# A minibinder for a phage terminase small subunit

A phenylalanine in the loop at the very end of the target chain offers an aromatic ring to a site otherwise built largely from helices. The target is the small subunit of a phage terminase from Tissierellales, possibly just one domain of it. All structures and binding effects described here are computed, and none has been measured.

Target sequence: MDEIDMQGQLQAAREKRYKSRKRKRNVIKKGLLSQLDELGISGKHFEDLVEDYMSLWDTKNELIFDIEDKGVSVFYQNGANQWGYKKNDSVAELNRVNAQMLKIIASLHLQPEAKEDDGDFTL

Starting binder, 81 residues: RRRRRITRATLLAAVDETSPDLSEADKALYRDIIAGGPAADDEEEFNSTNHLEVLVALFPESIMAPVIGEEAAARLYRRFR

Modelled complex:
Amino acid sequence: MDEIDMQGQLQAAREKRYKSRKRKRNVIKKGLLSQLDELGISGKHFEDLVEDYMSLWDTKNELIFDIEDKGVSVFYQNGANQWGYKKNDSVAELNRVNAQMLKIIASLHLQPEAKEDDGDFTL
Amino acid sequence: RRRRRITRATLLAAVDETSPDLSEADKALYRDIIAGGPAADDEEEFNSTNHLEVLVALFPESIMAPVIGEEAAARLYRRFR
């Protein structure tokens, strides 16, 4: 009973997270393609770069979720008295993914924006 | 309150500043994370939305507040948390 309830709650949370990300994903992709159209830019190479960016965006979100769930330092245990903490592997991957996303946007001279929701944050 | 630029250098300085919540092991961890970041040099500013979202995921507000100020840090973490 309790484990079934917990599994149901976890599944519901995953589904809500996925649906929210799916909607945001579609807005971001449409925004990037609209910017290319406004600039008169077309061609398979540019479409492939947008697809690459969206794939990296998907990965970025999964890595952020993993870090939010586990933290930047994770427990590991090889036996009852062989345990410790290590850097979450997702940290290095998130940095690499973010760097590649920035390179794609720079090469396209675009803004990583949702058309209806200006996500730019000014400090 | 004057905001500092978010750079590798200012993040490292913030880690080095006294924080009652950070052990030396935690400081070493955050220095390692900063070293692995995408910046081309120590003074490249992290000001794009993608960078800020990553920073919020990687660093606690207590590290960011000394860099940009408590008020700006609260806004940042509310936006991306």

That phenylalanine, the target's Phe121, meets the binder's Leu52, Leu76, Arg79 and Phe80. The binder's second helix lies against target Val72, Lys87 and Val91, and its third against Tyr53, Lys60, Ile64 and the stretch from Val91 to Leu102. Each variant makes replacements in the binder and is compared with the working design, the best one so far.

## 1. Val54Leu

Val54, in the binder's third helix, rests against target Leu94 and Asn98. With leucine there, predicted binding is about the same, and valine stays. Leu54 keeps only Leu94, and binder Asn50 loses its hydrogen bond to target Lys60, while binder Leu29 reaches target Val72 and Ser73. These shifts may cancel out.

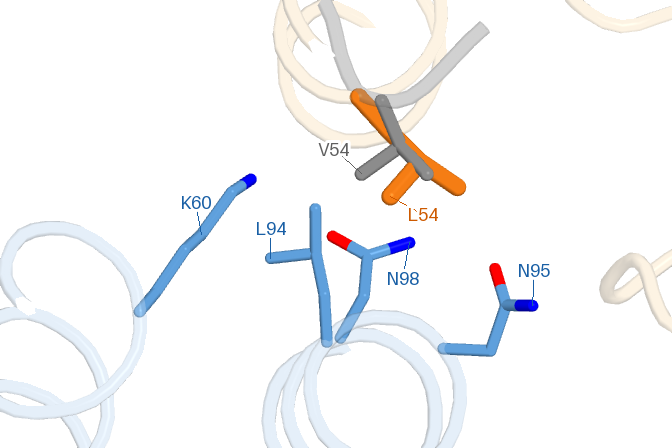
Val54Leu beside target Lys60, Leu94, Asn95 and Asn98, with the old side chain gray, the new one orange and target residues blue. The close-ups each come from a single predicted structure, whose polar contacts are dashed; the text counts only contacts that most of the models share.

## 2. Leu58Phe and Ile68Phe

Binder Leu58 touches target Val91 and Leu94, and Ile68, in the fourth helix, touches target Leu123. Two phenylalanines leave the variant far behind in the prediction, with no reliable placement on the target. A rigid ring may be too bulky at either position, but the effects cannot be separated.

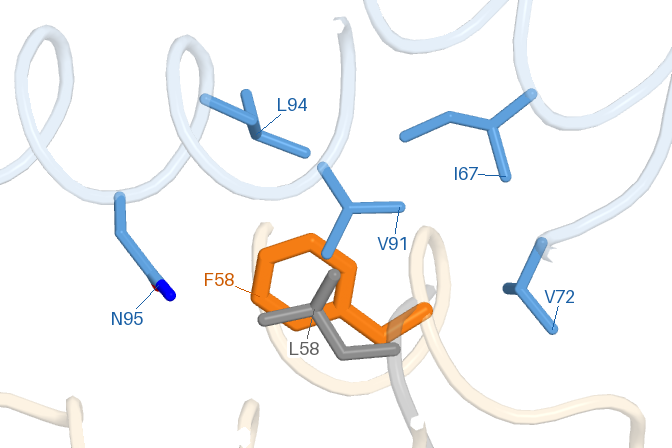
Leu58Phe with target Ile67, Val72, Val91, Leu94 and Asn95.

## 3. Leu29Asn and Tyr30Phe

In the binder's second helix, Leu29 lies against target Lys87 and Tyr30 grazes target Val72. The pair of replacements is predicted to weaken binding sharply, and the binding geometry becomes uncertain. Losing leucine's nonpolar contact with the lysine's carbon chain could be responsible, as could losing tyrosine's hydroxyl.

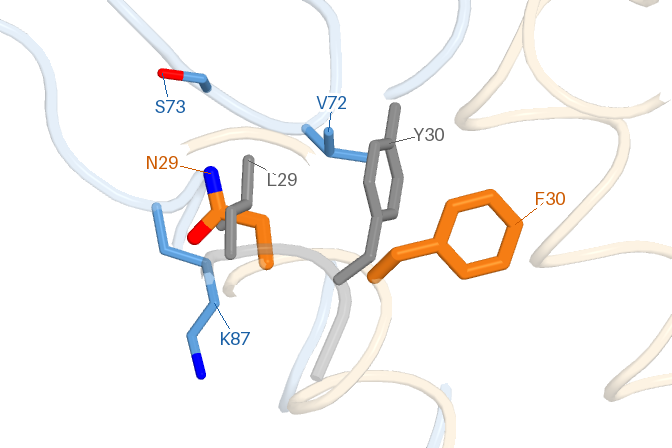
Leu29Asn and Tyr30Phe laid onto the earlier pose, near target Val72, Ser73 and Lys87.

## 4. Ala57Gly

The methyl group of Ala57, in the binder's third helix, meets target Ile64. Glycine comes out far behind in the prediction and gives no dependable complex. It removes the methyl and makes the backbone more flexible, which probably costs both packing and helix stability.

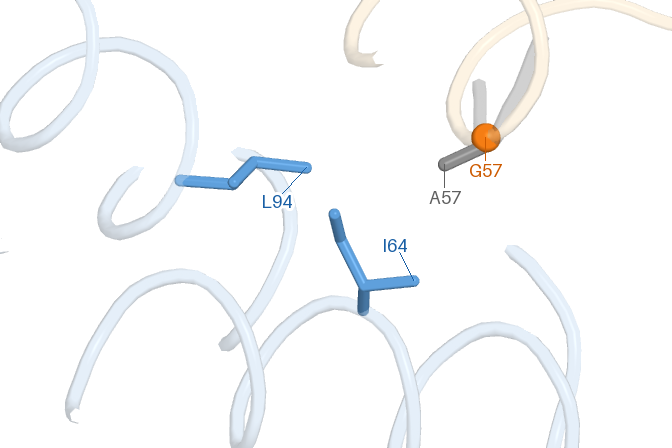
Ala57Gly laid onto the earlier pose, with target Ile64 and Leu94.

## 5. Glu53Leu

Binder Glu53 forms a salt bridge with target Lys60 and also leans on Ile64. Leucine is predicted to weaken binding greatly, and the binder has no well-defined position. Although leucine could suit the isoleucine, it cannot pair with the lysine, which suggests that the carboxylate matters.

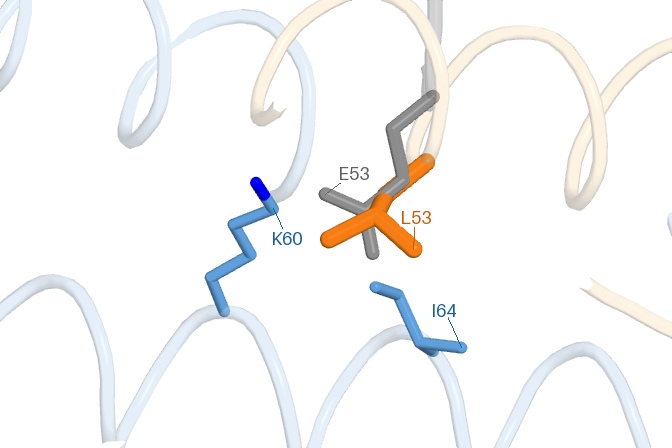
Glu53Leu with target Lys60 and Ile64.

## 6. Gly36Lys and Val54Ala

Gly36, in the binder's second helix, brushes target Asn95, while Val54 contacts Leu94 and Asn98. This variant comes out plainly behind in the prediction. Lys36 gains a backbone hydrogen bond to Asn95 but puts a positive charge near target Lys87. Ala54 hardly reaches Leu94, and target Lys60 loses its hydrogen bond with Asn50 and its salt bridge with Glu53. Repulsion and thinner packing are both plausible causes.

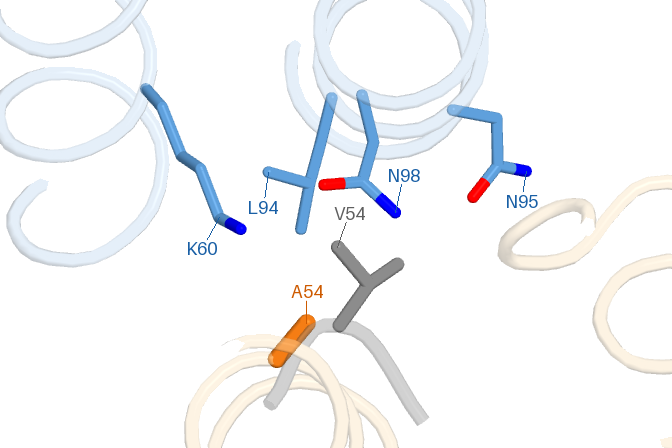
Val54Ala with target Lys60, Leu94, Asn95 and Asn98.

## 7. Asp32Asn

Asp32, in the binder's second helix, makes a salt bridge with target Lys87. Its neutral counterpart, asparagine, falls far behind in the prediction, without a trustworthy docked arrangement. The missing charge is a possible cause in this design, though one comparison cannot establish a general requirement.

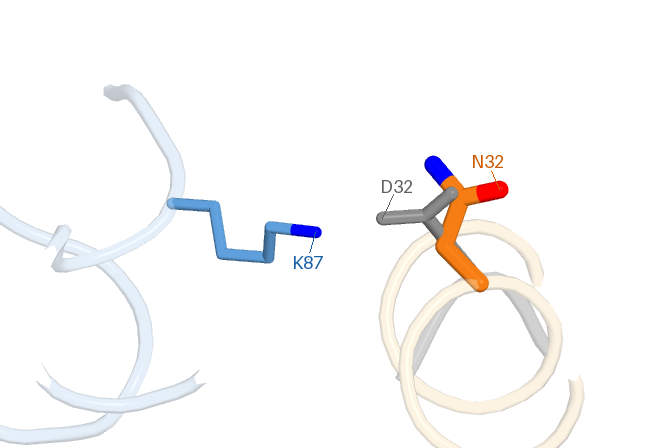
Asp32Asn laid onto the earlier pose, beside target Lys87.

## 8. Gly37Met

Gly37, in the loop after the binder's second helix, makes only glancing contact with target Asn95. Methionine is predicted to strengthen binding, and Gly37Met enters the working design. Met37 itself still only skims Asn95, but neighboring Pro38 now settles against that residue, while Asn50 loses its hydrogen bond to target Lys60. Replacing glycine may steady the loop; the contacts alone do not clearly explain the gain.

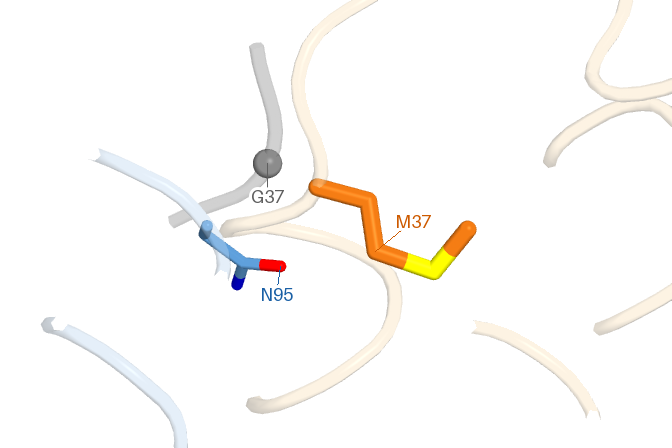
Gly37Met beside target Asn95.

## 9. Tyr30Val

In the new working design, binder Tyr30 sits against target Val72. Valine is predicted to weaken binding substantially. Val30 has no lasting target contact. Elsewhere, binder Ile6 leaves target Leu123 as Arg79 reaches it, and binder Thr49 leaves target Glu113. Valine is probably too short to replace the ring, and its branching is less suited to a helix.

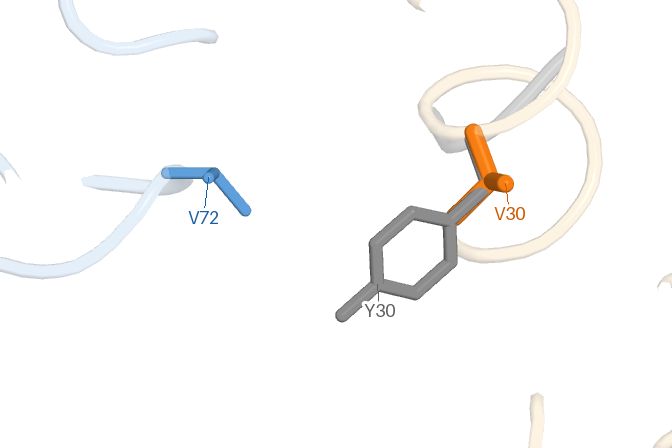
Tyr30Val beside target Val72.

## 10. Tyr30Leu and Ala57Phe

Binder Tyr30 contacts target Val72, and Ala57 contacts target Ile64. Together these replacements come out far behind in the prediction, and no convincing complex emerges. Leucine may fail to fill the tyrosine's space, or phenylalanine may crowd the surface around Ile64; neither is tried alone.

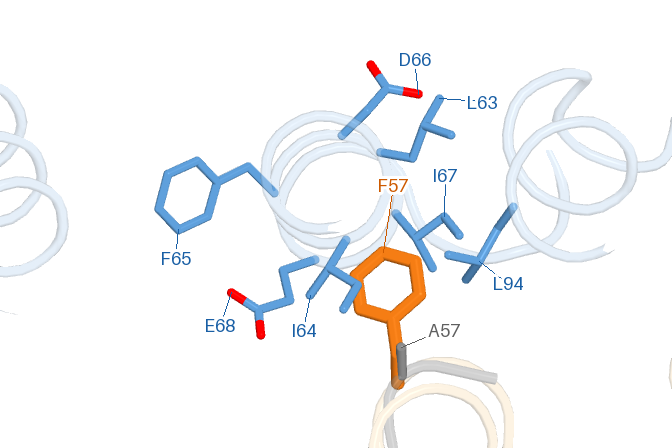
Ala57Phe laid onto the earlier pose, with target Leu63 through Glu68 and Leu94.

## 11. Asp32Pro

Binder Asp32 still pairs with target Lys87. Proline leaves predicted binding roughly level and is not adopted. Pro32 nestles against the lysine, while binder Leu29 loses contact with it. Compact packing apparently can substitute for the salt bridge, even though proline usually strains a helix.

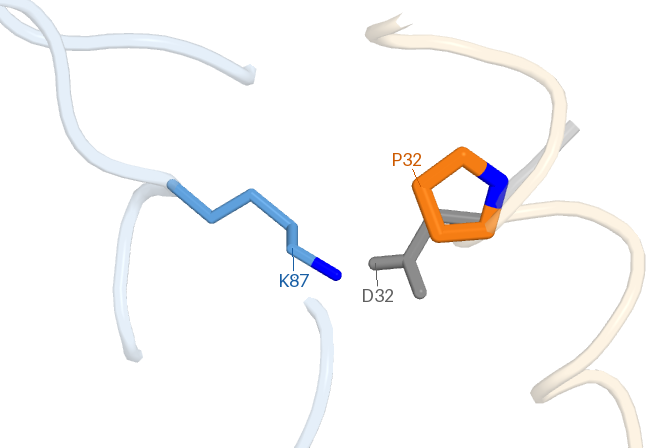
Asp32Pro beside target Lys87.

## 12. Asp32Asn

Asparagine again replaces the binder aspartate paired with target Lys87, now with Met37 present. The prediction shows no real difference, and aspartate stays. Asn32 forms a hydrogen bond with the lysine, so the charge looks dispensable here. The contrast with variant 7 may reflect support from Met37 or variability in the prediction.

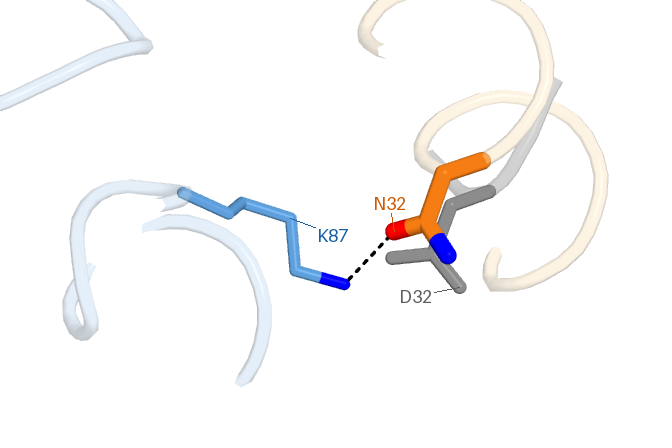
Asp32Asn with target Lys87.

## 13. Ile33Lys

Ile33, in the binder's second helix, fits among target Val72, Lys87 and Val91. Lysine puts the variant far behind in the prediction, with its placement unresolved. A positive charge between two valines and beside another lysine probably brings both a burial penalty and repulsion.

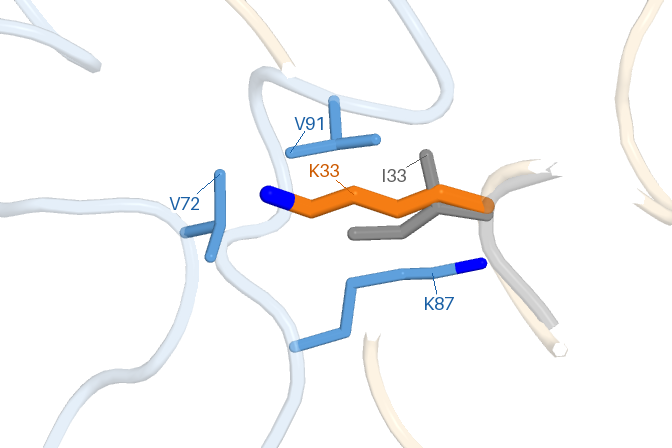
Ile33Lys laid onto the earlier pose, with target Val72, Lys87 and Val91.

## 14. Asp32Phe

Phenylalanine replaces binder Asp32, the salt-bridge partner of target Lys87. Predicted binding drops steeply, and the complex cannot be modelled with confidence. Since proline and asparagine are tolerated in this same working design, the ring's bulk is a likelier cause than the lost charge.

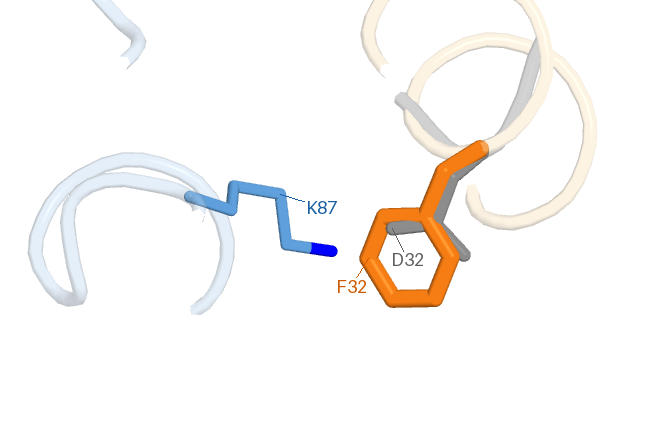
Asp32Phe laid onto the earlier pose, beside target Lys87.

## 15. Phe80Trp

Phe80, in the binder's fifth helix, has no consistent target contact in the working design, despite initially touching Phe121. Tryptophan makes little difference to the prediction and is left out. Trp80 just reaches target Lys24, binder Thr49 gains a hydrogen bond to the backbone of target Ala114, and binder Ile6 loses target Leu123. The larger ring seems to find little to grip.

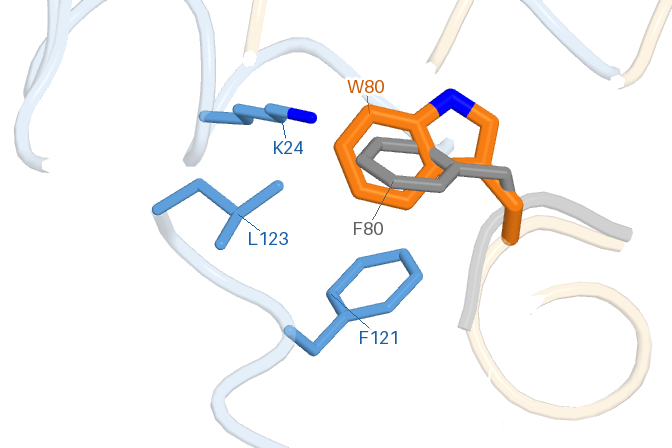
Phe80Trp with target Lys24, Phe121 and Leu123.

## 16. Asn50Leu and Ala57Val

In the binder's third helix, Asn50 hydrogen-bonds to target Tyr53 and, through its backbone, to Lys60, while Ala57 touches Ile64. The variant comes out ahead in the prediction, and both replacements join the working design. Leu50 lies among target Tyr53, Met101, Leu102 and Pro112, with backbone hydrogen bonds to Lys60 and Asn98. Val57 keeps Ile64 and adds Ile67. Both appear to fill nonpolar space better, though their separate contributions are unknown.

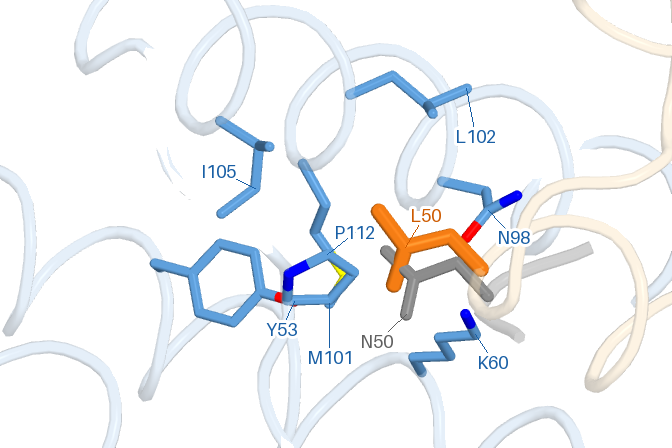
Asn50Leu with target Tyr53, Lys60, Asn98, Met101, Leu102, Ile105 and Pro112.

## 17. His51Asn

His51, in the binder's third helix, rests on target Leu102. Asparagine is about even in the prediction, so histidine remains. Asn51 hydrogen-bonds to target Asn98 as Leu50's backbone bond to that residue disappears, and binder Glu45 picks up contact with Leu102. The interactions seem to be traded without net gain.

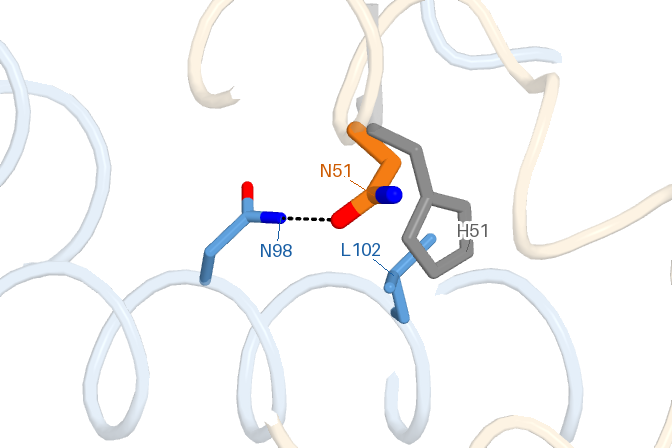
His51Asn with target Asn98 and Leu102.

## 18. Arg3His

Arg3, in the binder's N-terminal loop, makes no persistent contact with the target. Histidine leaves predicted binding essentially unchanged and is not carried forward. It makes no persistent contact either, which likely explains the indifference.

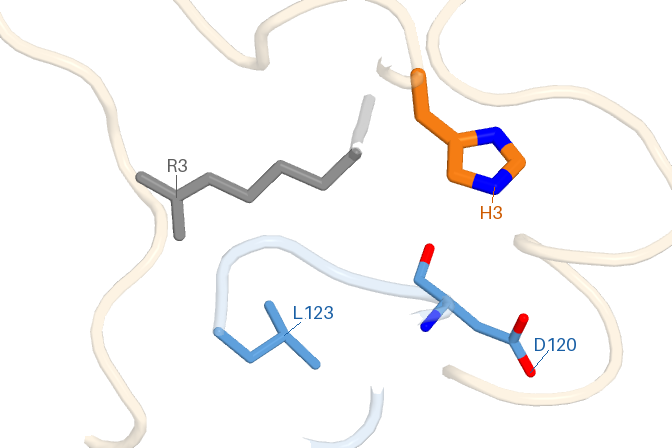
Arg3His with target Asp120 and Leu123.

## What the target wants

The best design is variant 16, which carries Gly37Met, Asn50Leu and Ala57Val. It comes out far ahead of the starting binder in the prediction, with a confidently modelled interface.

Final binder: RRRRRITRATLLAAVDETSPDLSEADKALYRDIIAGMPAADDEEEFNSTLHLEVLVVLFPESIMAPVIGEEAAARLYRRFR

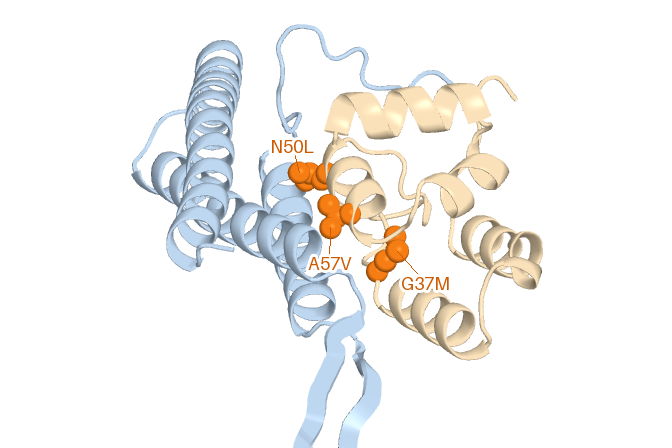
The final complex, with the target pale blue, the binder pale orange and side chains that differ from the start as orange spheres.

The predictions favor a third helix with aliphatic side chains of moderate size: Leu50 among target Tyr53, Met101, Leu102 and Pro112, valine or leucine at 54 against target Leu94, Val57 against target Ile64 and Ile67, and Leu58 on target Val91. Among them, acidic Glu53 is favored opposite target Lys60.

In the second helix, they favor nonpolar Ile33 against target Val72 and Val91, and Tyr30 over a smaller valine. Position 32, facing target Lys87, takes a compact side chain: aspartate works in both backgrounds, while asparagine and proline are tolerated with Met37 present. In the following loop, methionine at 37 is preferred to glycine.

The target's tail stays engaged, with Phe121 against binder Leu52, Arg75 and Leu76, and Leu123 against binder Ile68 and Ala72, though no variant isolates these contacts. Binder positions 3, 51 and 80 each accept the one alternative tried.

The predictions argue against lysine at 33, phenylalanine at 32, leucine at 53 and glycine at 57. Phenylalanine at 57, 58 or 68, asparagine at 29, lysine at 36 and alanine at 54 also deserve caution, although each appears only in a paired replacement that comes out behind.